Mutations in a minibinder for an NADPH-dependent FMN reductase

The target is an NADPH-dependent FMN reductase from Bacillaceae.

Target sequence: MRQIVILSGSPSEHSRSDRALDQLKEIAMDQGYNVQFFSVRDVSPEALFYTRFNDPEVVTIGDALRAADGVIIGSPVYKASYTGVFKALIDLLPEDILKGTPVLPIMVGGSSKHLLAIEFALKPLLATLKAELLQGVYILDTQIDKIKTPAIQDAVLMNRIQDQIKQLTIAIEKKCAYEAKDTIS

Starting binder: HITDEEFIQQIENVTAEEIQAILRKFLGVNVTLEQAEAVAKVVKGSRIREQLKESAREFLQSAKNEGEKEKIRSEVLQSLAQYALKVYQQLQAQ

Here is the predicted structure of the unmutated complex.
């Protein structure tokens, strides 16, 4: 069974960005994937602040990312960018941790004026980790219900998310078929 | 009075004149029409234009009224202008 890892850059519990990522998790599980959900909140503040590369949670997240067939990475927009705590976690990971891995980037922001944060901040960072990037989705806070399930009820946005997950699954199957071919020889 | 689809087509088929106008309007940057033409060519071939277009479609569809749509259109054009400025600066460095 294929493995997807979701990594949240939100320092806040019950954030709209985590609500969106939880819904993407449910969609992926409904399509038959195993899904692991990790957050910057899983790592101790001391490990993030003092750059503790060997922290057990950092190692666990790194091992899961390396073993993943696909990855979904989401962050709220802070100052037109991903969160500082997300960057602190990324700094502790190997520079090629996402090499050859299909990655679906997600950002959640309060204003449409920051919609290019995904293109100018998040995607360039993930590219330095050698990710195979999908286009991704920028979501407005107002498109995510903080309480109701499903968190995203707008049909146009949901269709875009389902298309992006479909593109992620196509990329995963293409990668896994290539790797299976190489191991047979 | 511009429809959602008319706005999406404006992004899809952005012209040199539109680049020139949004650079002046949002950033106070004046470029020649020839410079704006070079910028428009790069913008039209970019993944950035595609992200602006798709995000605008989604935002406009979920907007509750014309006032929200006007704000969204203005903010999307401001983002386009910021990207256009980056392209202009890259072309000037060559």
């Amino acid at each position: 069974m294929r493995q997807i890892v979701i990594l949240s850059g939100s320092p806040s519990e019950h954030s709209r960005s985590d609500r969106a990522l939880d819904q993407l998790k449910e969609i992926a599980m409904d399509q038959g994937y195993n899904v692991q959900f990790f957050s910057v909140r899983d790592v101790s503040p001391e490990a993030l602040f003092y750059t503790r590369f060997n922290d057990p949670e950092v190692v666990t997240i790194g091992d899961a990312l390396r073993a993943a067939d696909g990855v979904i990475i989401g962050s709220p927009v802070y100052k037109a960018s991903y969160t500082g705590v997300f960057k602190a976690l990324i700094d502790l990971l190997p520079e090629d941790i996402l090499k050859g891995t299909p990655v679906l980037p997600i950002m959640v922001g309060g204003s449409s004026k920051h919609l290019l944060a995904i293109e100018f901040a998040l995607k360039p960072l993930l590219a330095t980790l050698k990710a195979e990037l999908l286009q991704g989705v920028y979501i407005l806070d107002t498109q995510i219900d903080k309480i109701k399930t499903p968190a995203i009820q707008d049909a146009v946005l949901m269709n875009r998310i389902q298309d992006q997950i479909k593109q992620l699954t196509i990329a995963i199957e293409k990668k896994c078929a290539y790797e299976a071919k190489d191991t047979i020889s | 009075h511009i429809t959602d689809e008319e706005f999406i087509q404006q992004i899809e088929n952005v012209t040199a004149e539109e680049i020139q106008a949004i650079l002046r309007k949002f950033l106070g940057v004046n470029v020649t029409l020839e410079q704006a033409e070079a910028v428009a060519k790069v913008v039209k071939g970019s993944r950035i234009r595609e992200q602006l277009k798709e995000s605008a479609r989604e935002f406009l569809q979920s907007a509750k009224n014309e006032g929200e749509k006007e704000k969204i259109r203005s903010e999307v054009l401001q983002s386009l202008a910021q990207y256009a400025l980056k392209v202009y600066q890259q072309l000037q460095a060559q």

Every structure and binding outcome here is predicted by a model, not measured.

Binder E75, in helix 5, hydrogen-bonds to target S112 and rests against S112 and K113. Does E75W leave affinity intact?

Prediction: No, affinity drops sharply. The variant cannot be placed reliably on the target. A bulky indole probably suits this polar loop poorly.

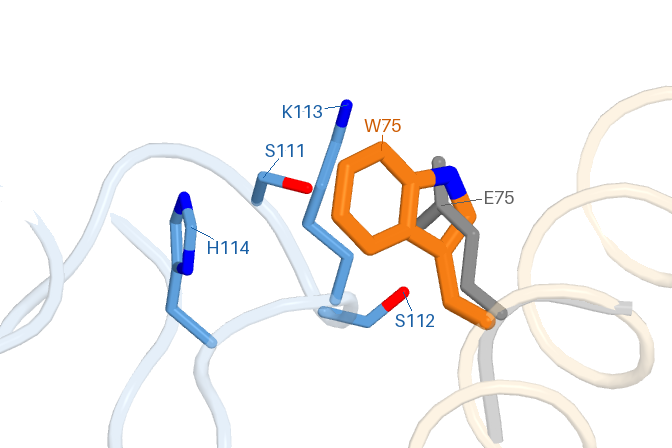
E75W overlaid on the parent's pose, with the old side chain gray, the new one orange and target S111 to H114 blue. The close-ups each come from a single predicted structure, whose polar contacts are dashed; some don't hold up in repeat predictions, and the text doesn't count them.

Binder E54, in helix 4, touches target R160. After E54G, does the binder attach better?

Prediction: No, about as before. The glycine backbone hydrogen-bonds to R160, suggesting that the side chain is dispensable. The parent sequence keeps E54.

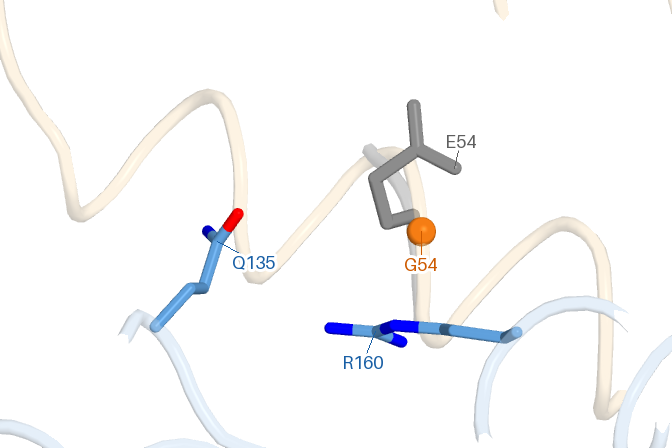
E54G with target Q135 and R160.

Binder S79 hydrogen-bonds to the backbone of target K113 and touches L116. What verdict describes the binding consequence of S79F?

Prediction: Decline. It is steep, and no trustworthy binding arrangement emerges. Phenylalanine lacks the hydroxyl and probably crowds the target backbone.

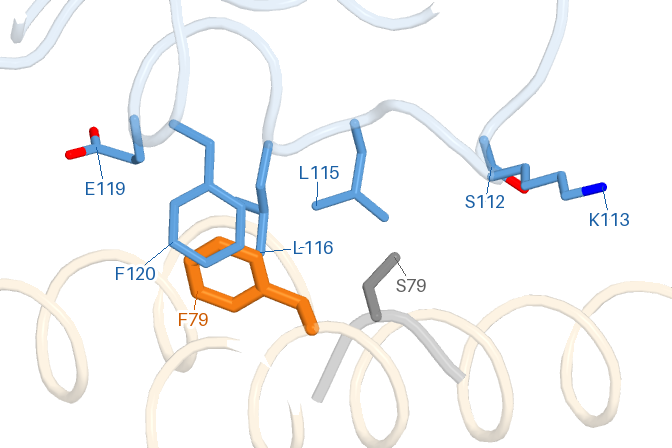
S79F with target S112, K113, L115 and L116.

Binder S62 hydrogen-bonds to target Q143. How does S62N compare with the parent sequence?

Prediction: It probably underperforms. Its position on the target is uncertain. Asparagine is also polar, but may be too long for the space.

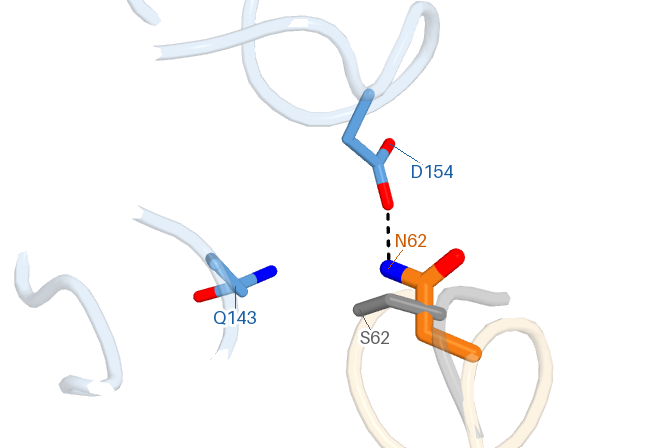
S62N with target Q143 and D154.

Binder F59 nestles among target S112, L115, Y138 and L140. Is F59N deleterious to binding?

Prediction: Yes, severely. No dependable complex emerges. A small amide presumably cannot replace a phenyl ring in this largely hydrophobic patch.

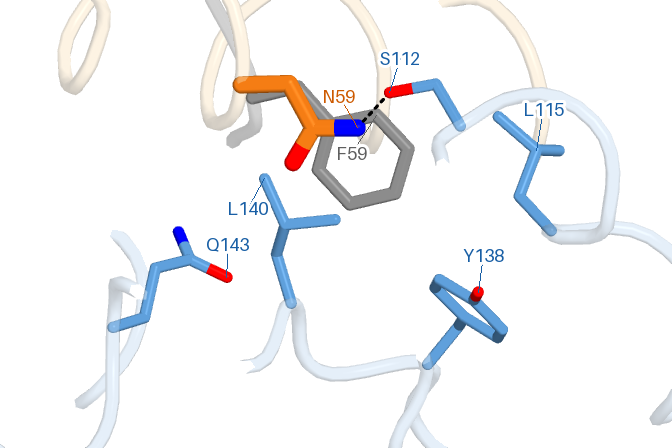
F59N with target S112, L115, Y138 and L140.

Binder Q78 makes no steady contact with the target. Would you estimate that Q78E strengthens, weakens or preserves binding?

Prediction: Strengthens, by this estimate. E78 grazes target K113, and binder E75 gains a hydrogen bond to target S111. Attraction between the new carboxylate and the lysine is a plausible reason. Q78E joins the parent sequence.

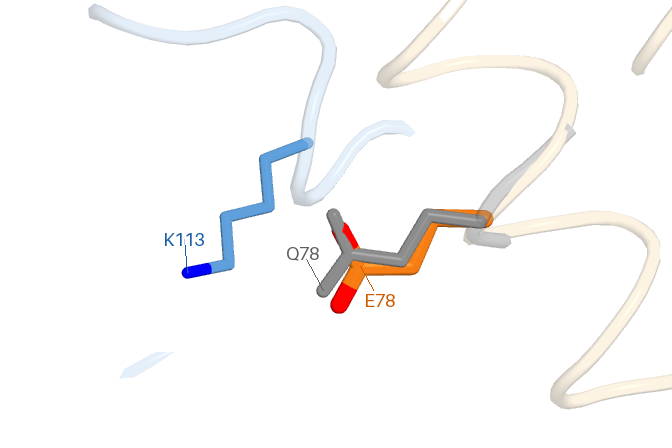
Q78E with target K113.

Return to binder F59, lying against target S112, L115, Y138 and L140. Does F59M leave affinity intact?

Prediction: No, affinity drops. Methionine reaches the same residues, and binder S62 gains a hydrogen bond to target D154, so the contacts do not explain the loss. Perhaps a flexible chain fills the patch less snugly than phenylalanine, which stays.

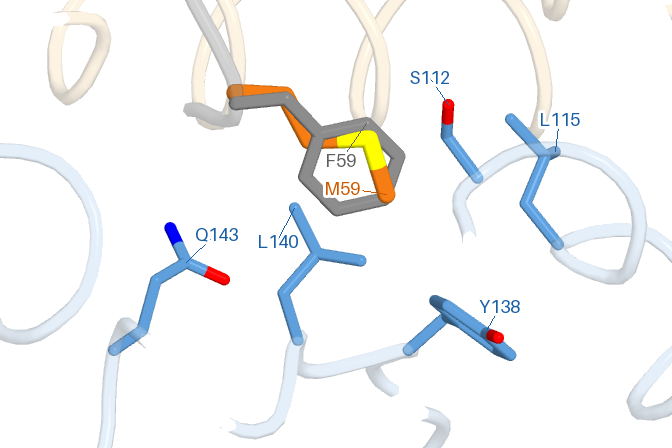
F59M with target S112, L115, Y138 and L140.

Binder Q61 leans on target V156. Could you say whether the binder attaches better after Q61S?

Prediction: Yes, much better. Serine keeps that contact and hydrogen-bonds to target D154. Binder S62 also bonds to D154 and settles against target Q143, while binder E75 loses its bond to target S111. The shorter side chain may let this end of helix 4 sit closer. Q61S is carried forward.

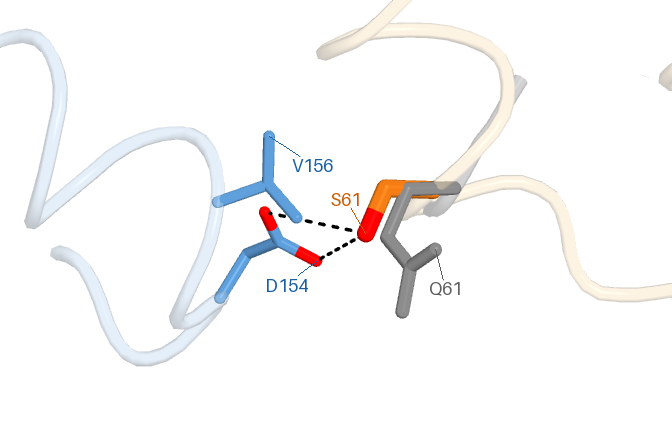
Q61S with target D154 and V156.

Binder E58 forms a salt bridge with target R160, touches V156, L157 and R160, and hydrogen-bonds through its backbone to Q143. What is the binding consequence of E58V?

Prediction: None. Valine gives up the salt bridge and V156 but keeps the rest, suggesting that the charge is not essential. Elsewhere, binder R47 and Q51 gain contacts with target Q135, while binder E75 and S79 lose some with target S112 and K113. The parent sequence is unchanged this round.

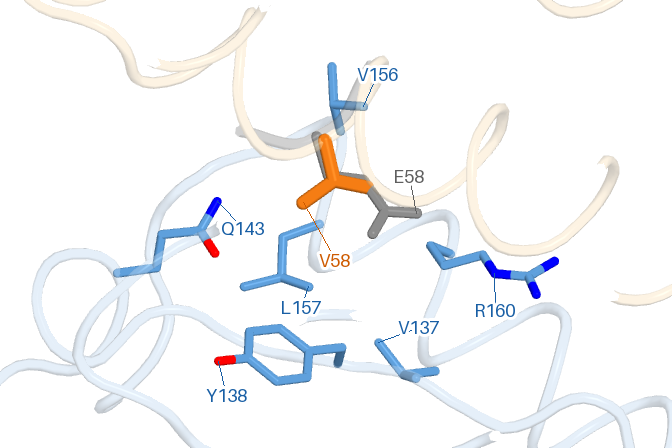
E58V with target Q143, V156, L157 and R160.

Binder Q51 touches target I118 and E119 and hydrogen-bonds to E119, R160 and the Q135 backbone. Binder L52 meets target L115 and L116, and binder E58 still pairs with target R160. How do Q51I, L52I and E58V together compare with the parent sequence?

Prediction: They probably outperform it. On the target, I51 now touches only E119, I52 only L116, and V58 touches L157 while keeping its backbone bond to Q143. Among other shifts, binder E75 regains its bond to target S111 and binder E78 settles onto target K113. The branched hydrophobic side chains may seat the helix better, though this round cannot credit any single mutation. All three are kept.

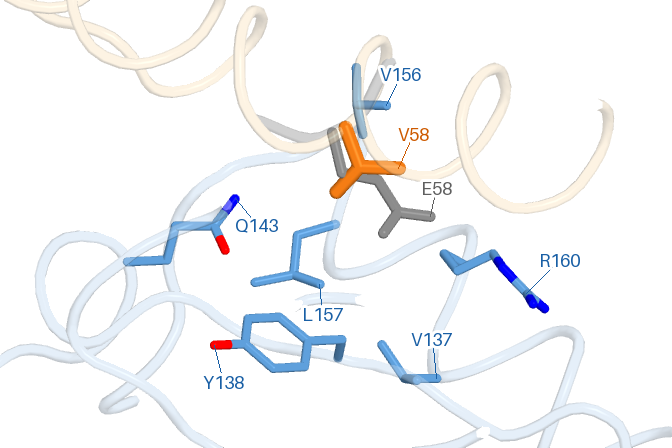
E58V, one of the three mutations, with target Q143, V156, L157 and R160.

Binder E75 now lies along target S111 to K113, hydrogen-bonding to both serines, including the S112 backbone. Is E75N deleterious?

Prediction: Yes, deleterious. Asparagine still bonds to S112 and touches K113, but loses S111 and the backbone bond. Glutamate's reach and charge probably suit the loop's hydrogen-bond donors better, and E75 stays.

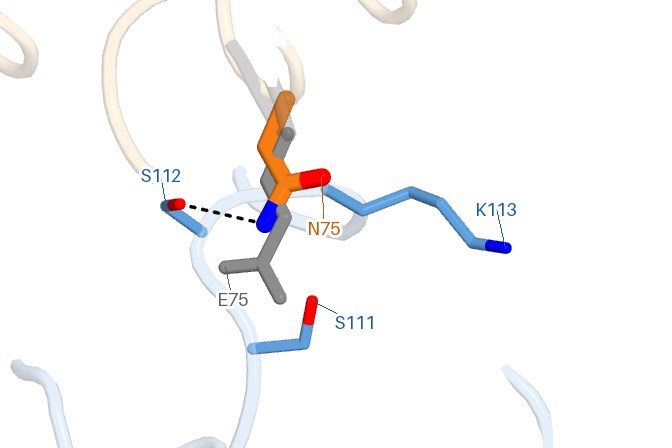
E75N with target S111, S112 and K113.

Binder I52 touches target L116. What is your best estimate: does the reversion I52L strengthen, weaken or preserve binding?

Prediction: Weakens, by this estimate. Leucine touches target L115 as well as L116, so lost contacts are no explanation. Isoleucine's shape may simply fit better in this background, and it stays.

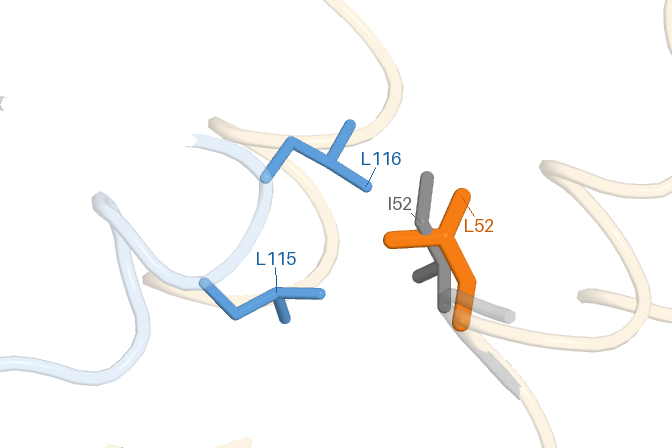
I52L with target L115 and L116.

Binder V58 touches target L157 and bonds through its backbone to Q143. Does V58A leave affinity intact?

Prediction: Yes, affinity is about the same. Alanine preserves both interactions, so side-chain size seems to matter little here. The parent sequence retains valine.

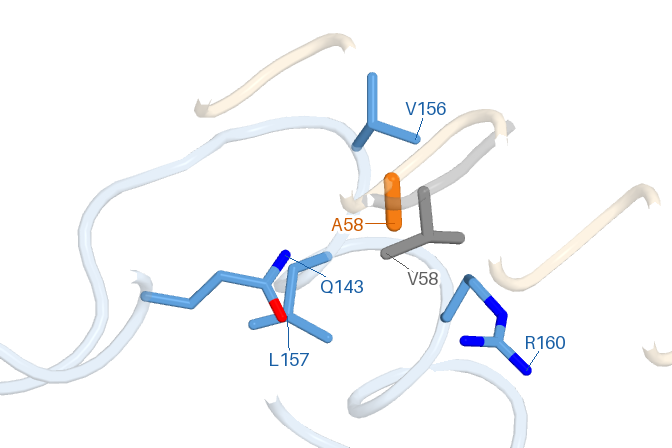
V58A with target Q143 and L157.

Binder F59 still sits among target S112, L115, Y138 and L140. After F59W, does the binder attach better?

Prediction: No, far less well. Tryptophan keeps those neighbors and hydrogen-bonds to target Q143, but binder I48, S55 and V58 lose their respective links to target E119, L115 and Q143. The larger ring probably pushes helix 4 out of position. F59 remains.

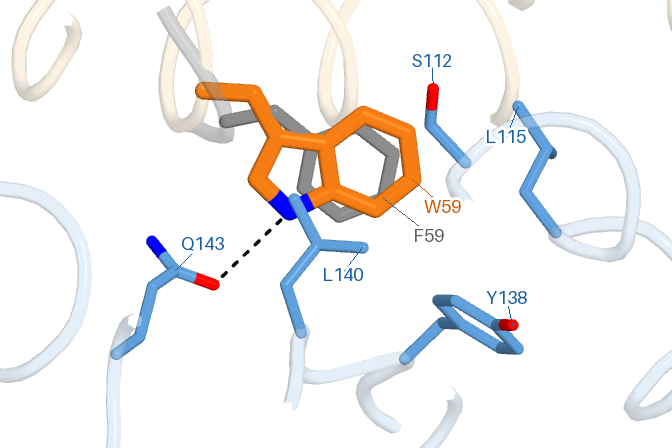
F59W with target L115, Y138, L140 and Q143.

Binder V58 meets target Q143 and L157, binder F59 occupies its hydrophobic patch, and binder V76 just brushes target S112 and L115. What verdict describes the binding consequence of V58T, F59M and V76L together?

Prediction: Decline. The loss is large. T58 adds contacts with target V156 and R160, M59 loses target L115, and L76 rests on target S112. Binder I48 and I52 both leave target L116. F59M was unfavorable alone and may contribute, but the effects cannot be separated here. None is kept.

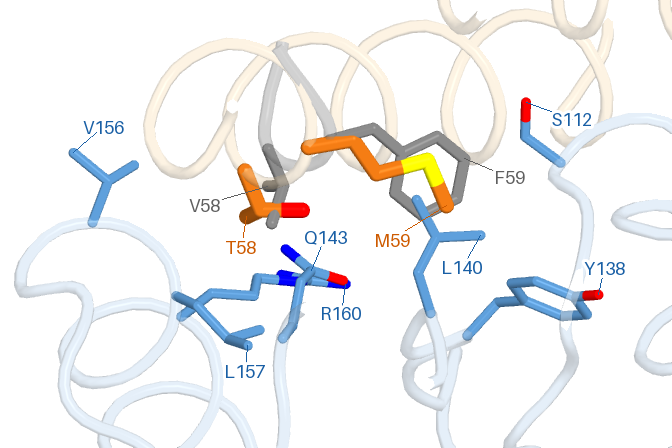
F59M and V58T with target Y138, L140, Q143, L157 and R160.

The best design of the series carries Q51I, L52I, E58V, Q61S and Q78E. It is predicted to bind far better than the start, with a confidently modelled interface.

Final binder: HITDEEFIQQIENVTAEEIQAILRKFLGVNVTLEQAEAVAKVVKGSRIREIIKESARVFLSSAKNEGEKEKIRSEVLESLAQYALKVYQQLQAQ

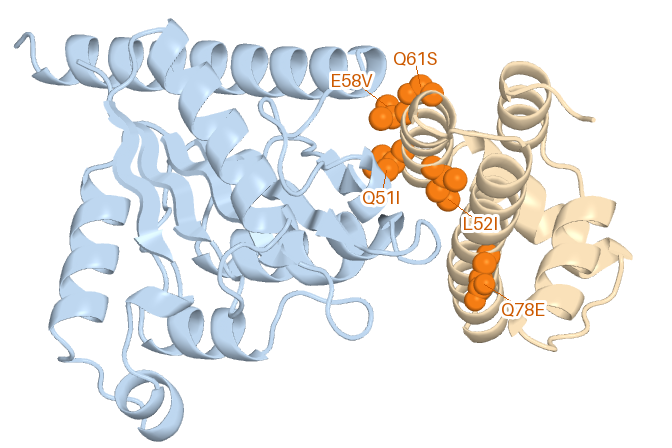
The final complex, with the target pale blue, the binder pale orange and side chains that differ from the start as orange spheres.

So what does this target want from a binder? In helix 4, the predictions favor phenylalanine at 59 against target L115, Y138 and L140, and serines at 61 and 62 beside target D154 and Q143. They favor isoleucine at 52 against target L116, while isoleucine at 51 is supported only in combination. Binder positions 54 and 58 appear tolerant.

In helix 5, they favor residues that complement the target's S111 to K113 loop: glutamate at 75 to accept hydrogen bonds, glutamate at 78 near the lysine, and serine at 79 against the backbone. They disfavor bulky aromatics at 75 and 79, asparagine at 62 and 75, and a polar, flexible or larger replacement for F59. Extra contacts alone do not guarantee better predicted binding.